Client: What chemical problem does this site on the gammaproteobacterial PTS system subunit IIABC pose?

Consultant: It mixes exposed hydrophobic side chains with charged ones, so a binder must cover greasy surface while accommodating the charges nearby. All structures and binding outcomes here are computed estimates, not measurements.

Client: These are the sequences.

Target: MKVKDSLKDSFDDSSANLFKLGAENIFLGRKAATKEEAIRFAGEQLVKGGYVEPEYVQAMLDREKLTPTYLGESIAVPHGTVEAKDRVLKTGVVFCQYPEGVRFGEEEDDIARLVIGIAARNNEHIQVITSLTNALDDESVIERLAHTTSVDEVLELLAGRK

Starting minibinder: QEEERKEKKREKFVERIAAILFEFVIEMAEDDDDEGDDSRRFAILEYAAAIIIFLLMLKKRRRRKQ

Structure prediction before any mutation:
């Protein structure tokens, strides 16, 4: 019963509120020449926010080399290797906006404008990713998030009731 | 033609999400290698079922939005 309610709450509530996403974890108007620059920035902000130890930044770069974390729809979700999971101190995300885009895949149009770094404990990756994709399952939301200059708008859209 | 192209991109989006989600399910299952509490094994199966339902909903929602 509690497991059932927890799964349902995570599925719906996570789409309304991405695991403790606050204004301090939102970085707008960024530019990067490579995905490695974007991944490193996301990891550094996870370190500064107390979500991960410094070694996790390299783990995020290493994980990206295995397979791209680009999902399509201008969204990439960089995260660390399994071997680095003990470097995660608490679950959280950092939302990094690149209005001009960053190449995140092998296809010519694999361009990320939303680079969302993920750190998760207690196998919470699933809940984080499902709530993120549910919140971003609207092309108009993605377009607003990719170009907004308002941190409050990001919080409102990601807490959306769709 | 353009609608078909968008459908292919959407299918790839769902597939990439599924691949990442099930990668974590597999890792969760491997971490729990003890002959431990059955409630933990049940929770893993519930997560997998919830993911499948989520992916089906995501795929269905896309068709209606076009």
């Amino acid at each position: 019963m509690k497991v059932k309610d927890s799964l349902k709450d995570s599925f719906d509530d996570s789409s309304a509120n991405l695991f403790k996403l606050g204004a301090e974890n939102i970085f707008l108007g960024r530019k990067a020449a490579t995905k490695e620059e974007a991944i490193r920035f996301a990891g550094e902000q996870l370190v500064k926010g107390g979500y991960v130890e410094p070694e996790y930044v390299q783990a995020m770069l290493d994980r990206e080399k295995l397979t791209p974390t680009y999902l399509g729809e201008s969204i990439a979700v960089p995260h660390g290797t399994v071997e680095a999971k003990d470097r995660v101190l608490k679950t959280g995300v950092v939302f990094c906006q690149y209005p001009e885009g960053v190449r995140f895949g092998e296809e010519e149009d694999d361009i990320a404008r939303l680079v969302i770094g993920i750190a998760a404990r207690n196998n919470e990756h699933i809940q984080v990713i499902t709530s993120l994709t549910n919140a971003l399952d609207d092309e108009s939301v993605i377009e607003r998030l990719a170009h907004t200059t308002s941190v409050d708008e990001v919080l409102e859209l990601l807490a959306g009731r769709k | 033609q353009e609608e078909e192209r968008k459908e292919k991109k959407r299918e790839k989006f769902v597939e990439r999400i599924a691949a990442i989600l099930f990668e974590f399910v597999i890792e969760m299952a491997e971490d729990d290698d003890d002959e431990g509490d059955d409630s933990r094994r049940f929770a893993i199966l519930e997560y997998a079922a919830a993911i499948i339902i989520f992916l089906l909903m995501l795929k269905k929602r896309r068709r209606r939005k076009q």

Each variant alters the parent, the best design so far. What about binder Phe13 to Gly and Ala50 to Ser? Phe13 lies against target Leu71, Gly72 and Glu73; Ala50 grazes target Phe11.

Consultant: By the model, that variant is far less likely to bind, and it has no reliable placement. Glycine removes the ring and favors helix unwinding, a plausible cause, though serine may contribute. The parent stays.

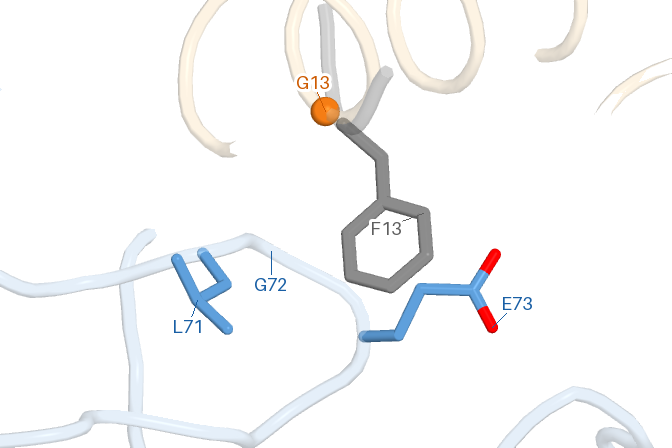
Phe13 to Gly beside target Leu71, Gly72 and Glu73, with the old side chain gray, the new orange and the target blue. In every panel, a dashed line is a polar contact in that particular model; only those that persist from model to model count as bonds in the text.

Client: Arg16 to Lys and Ile17 to Leu? Arg16 meets target Tyr70 and Leu71 and pairs with Asp110; Ile17 touches Leu71 and Thr133.

Consultant: Predicted binding is about the same, so the parent stands. Leu17 keeps both contacts, while Lys16 retains only Leu71, suggesting the salt bridge is dispensable.

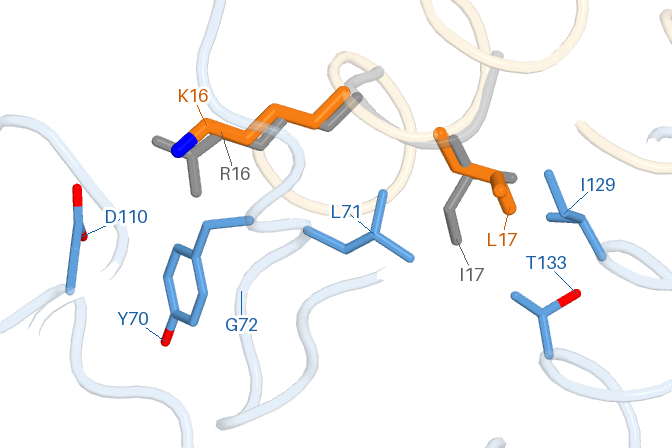
Arg16 to Lys and Ile17 to Leu near target Tyr70, Leu71, Asp110 and Thr133.

Client: Lys9 to Pro and Lys12 to Ser? Lys9 pairs with target Asp109, and Lys12 brushes Glu107.

Consultant: The model sees little difference, and the parent remains. Neither replacement holds a contact, so these lysines seem peripheral.

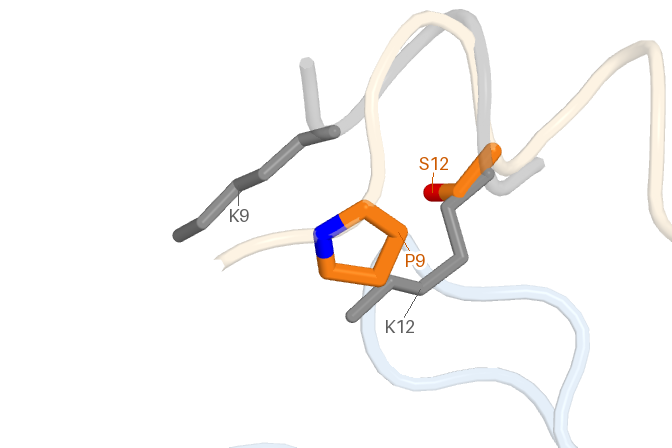
Lys9 to Pro and Lys12 to Ser, with the old binder overlaid on the new pose and no target residue close enough to draw.

Client: Leu21 to Trp and Asp31 to Ile? Leu21 nestles against target Ile126, Ile129 and Thr130; Asp31 pairs with Lys85.

Consultant: This one is less likely to bind, by the model, and is dropped. Its position is uncertain. Tryptophan may crowd the patch, and isoleucine cannot pair with lysine.

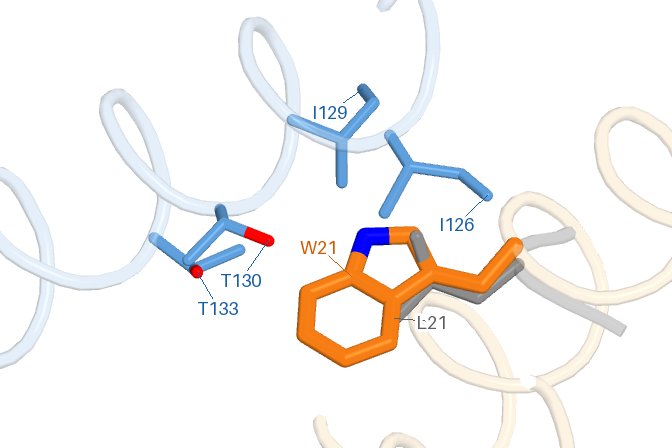
Leu21 to Trp among target Ile126, Ile129, Thr130 and Thr133.

Client: Lys12 to Phe and Arg16 to Phe, where the old residues skim target Glu107 and engage Tyr70, Leu71 and Asp110, respectively?

Consultant: Binding becomes far less likely in the model, with no dependable pose, so the parent stays. Since earlier variants tolerate losing the charged contacts, ring bulk is a likelier culprit.

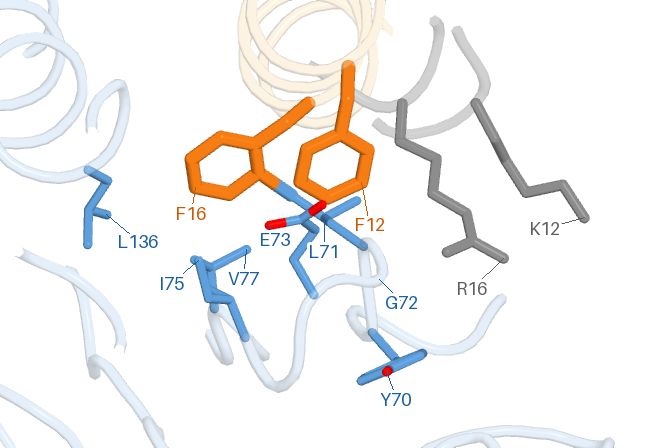
Lys12 to Phe and Arg16 to Phe near target Tyr70, Leu71 and Glu73.

Client: Leu21 to His and Phe24 to Leu? Both old residues touch target Ile126 and Ile129; Phe24 also reaches His79 and His125.

Consultant: The model rates it far less likely to bind and cannot place it reliably. It is dropped. Polar histidine may suit the isoleucines poorly, but the effects cannot be separated.

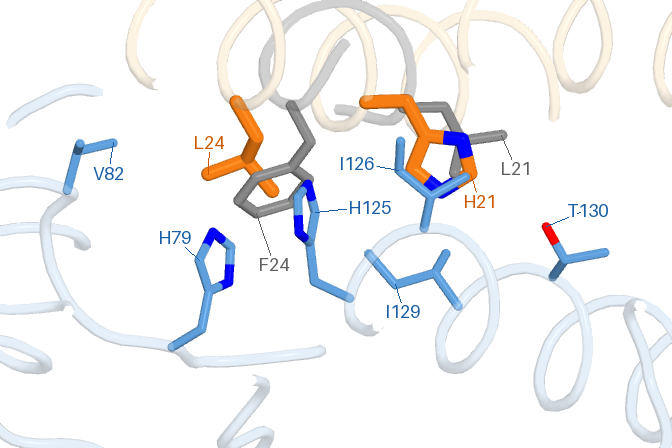
Leu21 to His and Phe24 to Leu near target His79, His125, Ile126 and Ile129.

Client: Glu27 to Asn and Ala43 to Glu? Glu27 rests on target Val82; Ala43 has no lasting contact.

Consultant: That is more likely to bind, by the model, and becomes the parent. Asn27 keeps Val82, Glu43 reaches Val3, and binder Ala50 settles against Phe11. A neutral amide may suit valine better than a charge, though either substitution could be responsible.

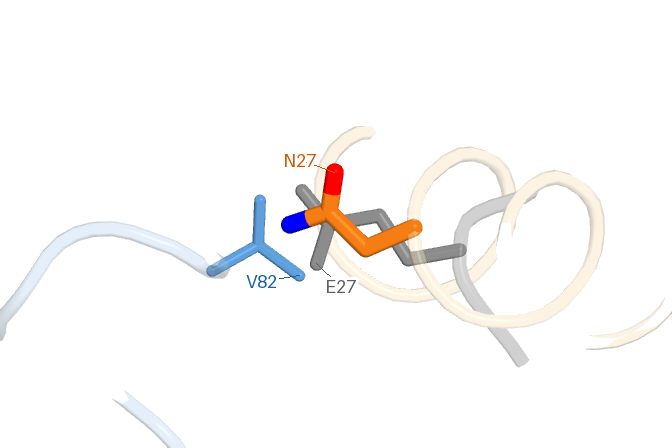
Glu27 to Asn beside target Val82.

Client: Phe13 to Trp and Arg62 to Lys? Phe13 covers the target's Leu71 loop; Arg62 has no steady partner.

Consultant: Predicted binding hardly moves, leaving the parent in place. Trp13 adds Asp137, but binder Phe54 and Leu58 lose Thr133, perhaps offsetting that. Lys62 stays unengaged.

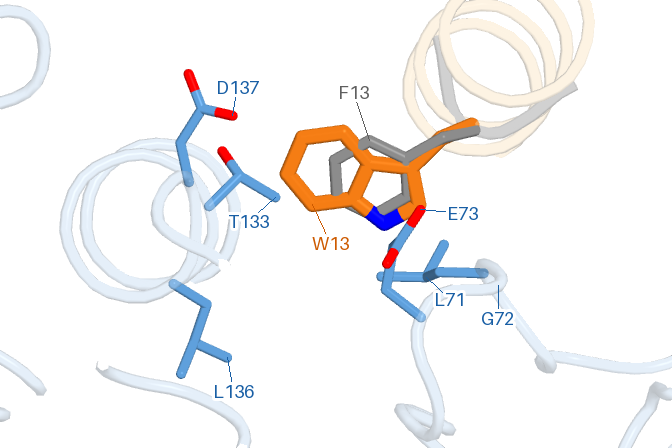
Phe13 to Trp near target Leu71, Glu73 and Asp137.

Client: Arg10 to His and Lys60 to Glu? Arg10 forms a salt bridge with target Asp137; Lys60 makes no regular contact.

Consultant: The model finds binding more likely, and both carry forward. His10 hydrogen-bonds to Asp137, and Glu60 remains free. Binder Phe13 gains Ile75 and Asp137, and Ile20 gains His79. That resettling may help, although Gly72 and some Thr133 contacts go.

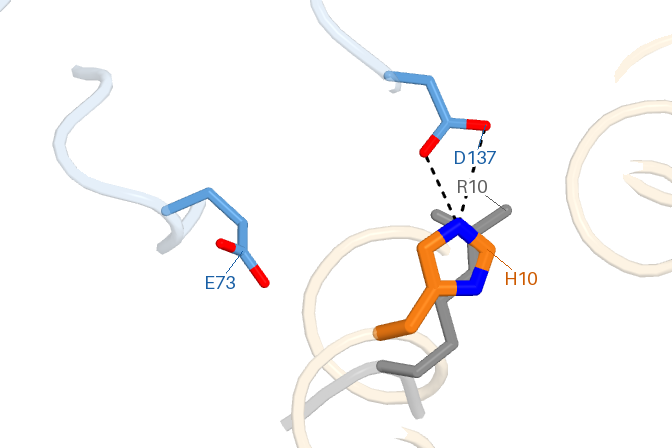
Arg10 to His near target Glu73 and Asp137.

Client: Glu23 to Tyr and Tyr47 to Val? Glu23 bonds with target Arg63 and His79; Tyr47 touches Val3, Leu7 and Ile126.

Consultant: It is about as likely to bind, by the model, so the parent holds. Tyr23 lies against Arg63 and Val82, possibly compensating for lost bonds. Val47 keeps Leu7.

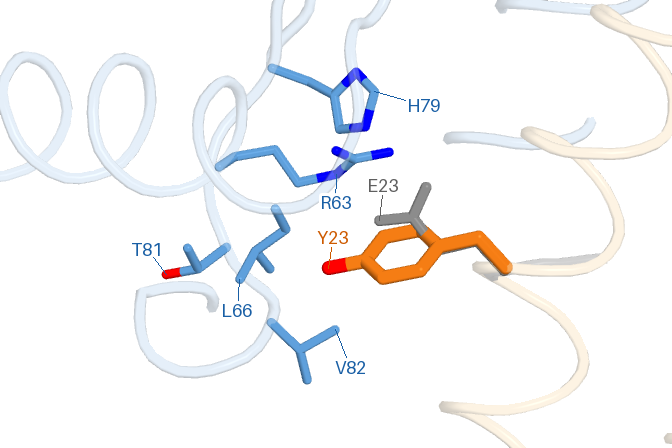
Glu23 to Tyr near target Arg63, His79 and Val82.

Client: Asp31 to Glu and Arg62 to Phe? Asp31 pairs with target Lys85, and Arg62 now grazes Glu139.

Consultant: This variant is more likely to bind in the model and takes over as parent. Glu31 preserves the salt bridge, while Phe62 finds no steady partner. Glutamate's reach and helix preference may help, but the contacts don't explain the gain.

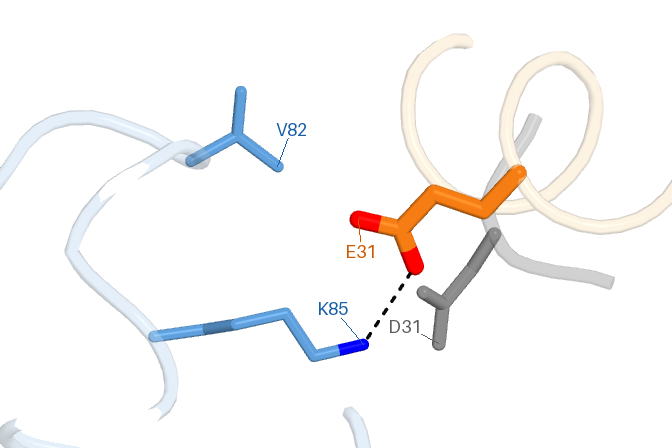
Asp31 to Glu near target Val82 and Lys85.

Client: Ile20 to Leu and Asp38 to Glu? Ile20 touches target His79; Asp38 has no stable contact.

Consultant: The prediction is essentially level, so the parent remains. Leu20 shifts to Ile129, apparently a fair exchange, and Glu38 stays unengaged.

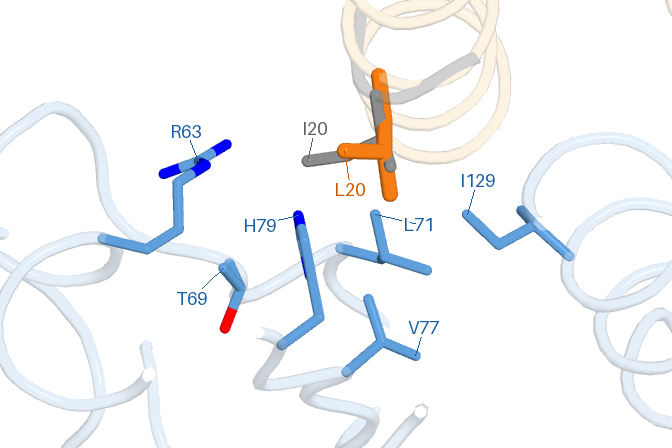
Ile20 to Leu near target His79 and Ile129.

Client: Phe24 to Ile and Glu46 to Gln? Phe24 spans target His79, His125, Ile126 and Ile129; Glu46 skims Val3.

Consultant: By the model, binding is similarly likely, and the parent is kept. Ile24 retains His125 and Ile126, and Gln46 leans on Val3. The ring seems optional, which points toward His21 in the earlier Leu24 variant.

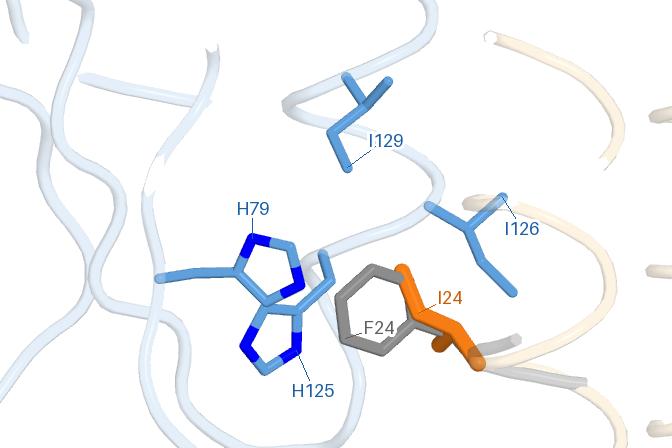
Phe24 to Ile near target His79, His125, Ile126 and Ile129.

Client: Lys6 to Arg and Met28 to Ile? Lys6 brushes target Glu139; Met28 rests against Asn123.

Consultant: No real change is predicted, and the parent stays. Both contacts persist, as expected of similar chemistry.

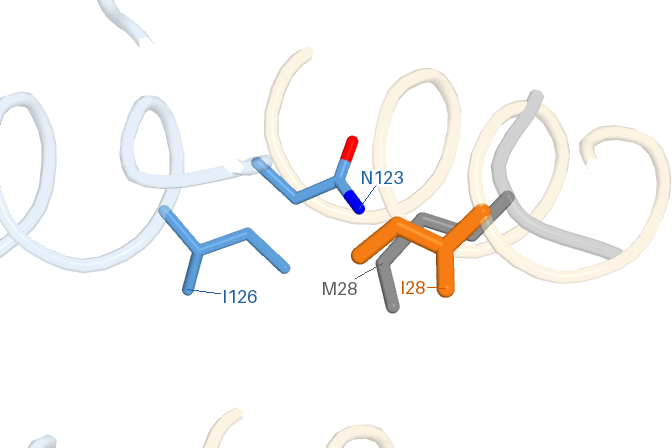
Met28 to Ile near target Asn123 and Ile126.

Client: Glu23 to Asp and Glu46 to Tyr, where the glutamates bond with target Arg63 and His79 and graze Val3, respectively?

Consultant: Modelled binding is comparable, so the parent continues. Shorter Asp23 hardly reaches Arg63, and Tyr46 holds no contact. Again, Glu23's bonds appear expendable.

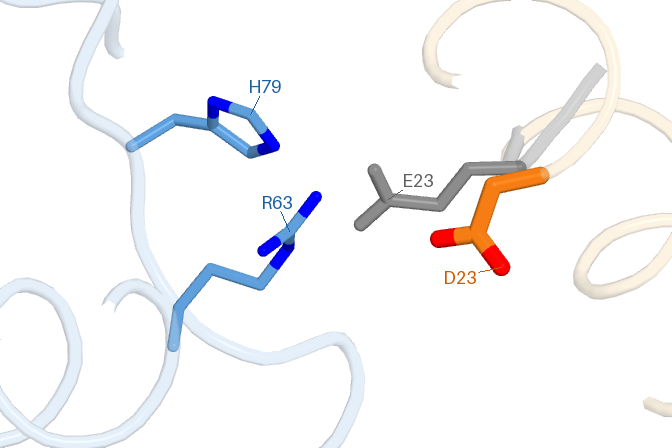
Glu23 to Asp near target Arg63 and His79.

Client: Glu31 to Tyr and Ile51 to Val? Glu31 pairs with target Lys85; Ile51 sits against Ile126.

Consultant: The model makes this far less likely to bind, and it is dropped. Tyr31 trades the salt bridge for Val82, Val51 scarcely reaches Ile126, and binder Met57 loses Phe11. Lost charge pairing and looser packing could both matter.

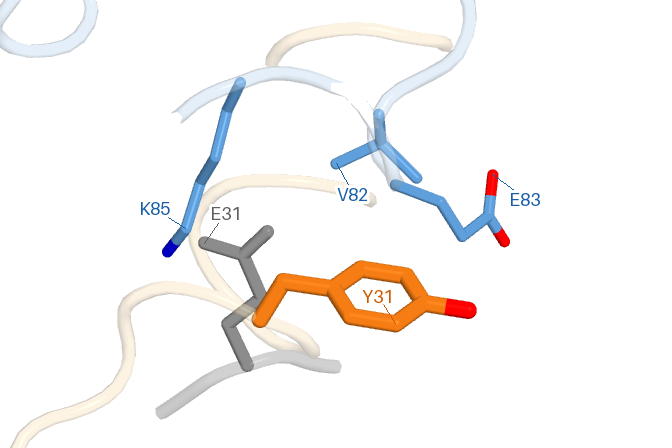
Glu31 to Tyr near target Val82, Glu83 and Lys85.

Client: Which design is best overall?

Consultant: The one carrying His10, Asn27, Glu31, Glu43, Glu60 and Phe62. By the model, it is far more likely to bind than the start.

Final sequence: QEEERKEKKHEKFVERIAAILFEFVINMAEEDDDEGDDSRRFEILEYAAAIIIFLLMLKERFRRKQ

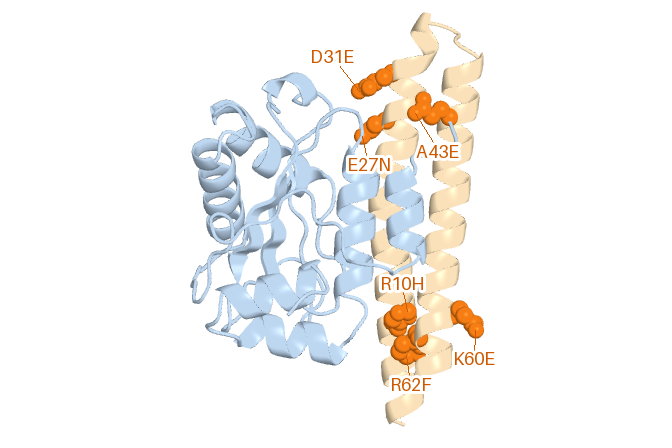
The final complex, with the target pale blue, the binder pale orange and side chains differing from the start as orange spheres.

Client: What does this target want from a binder?

Consultant: The predictions favor hydrophobic coverage from both helices: an aromatic at binder position 13 and an aliphatic at 17 against target Leu71; Leu21, Ile51 and Phe or Ile at 24 around target Ile126; and Phe54 and Met57 over target Phe11. Around that, they favor an acid at 31 for target Lys85, His10 and Arg61 facing target Asp137, neutral Asn27, and Arg or Lys at 16. Binder positions 9, 23 and 46 look permissive.

They argue against glycine at 13, bulky or polar residues at 21, rings at 12 and 16 together, losing the acid at 31, and shortening Ile51. Each warning comes from paired substitutions, so individual blame remains an inference.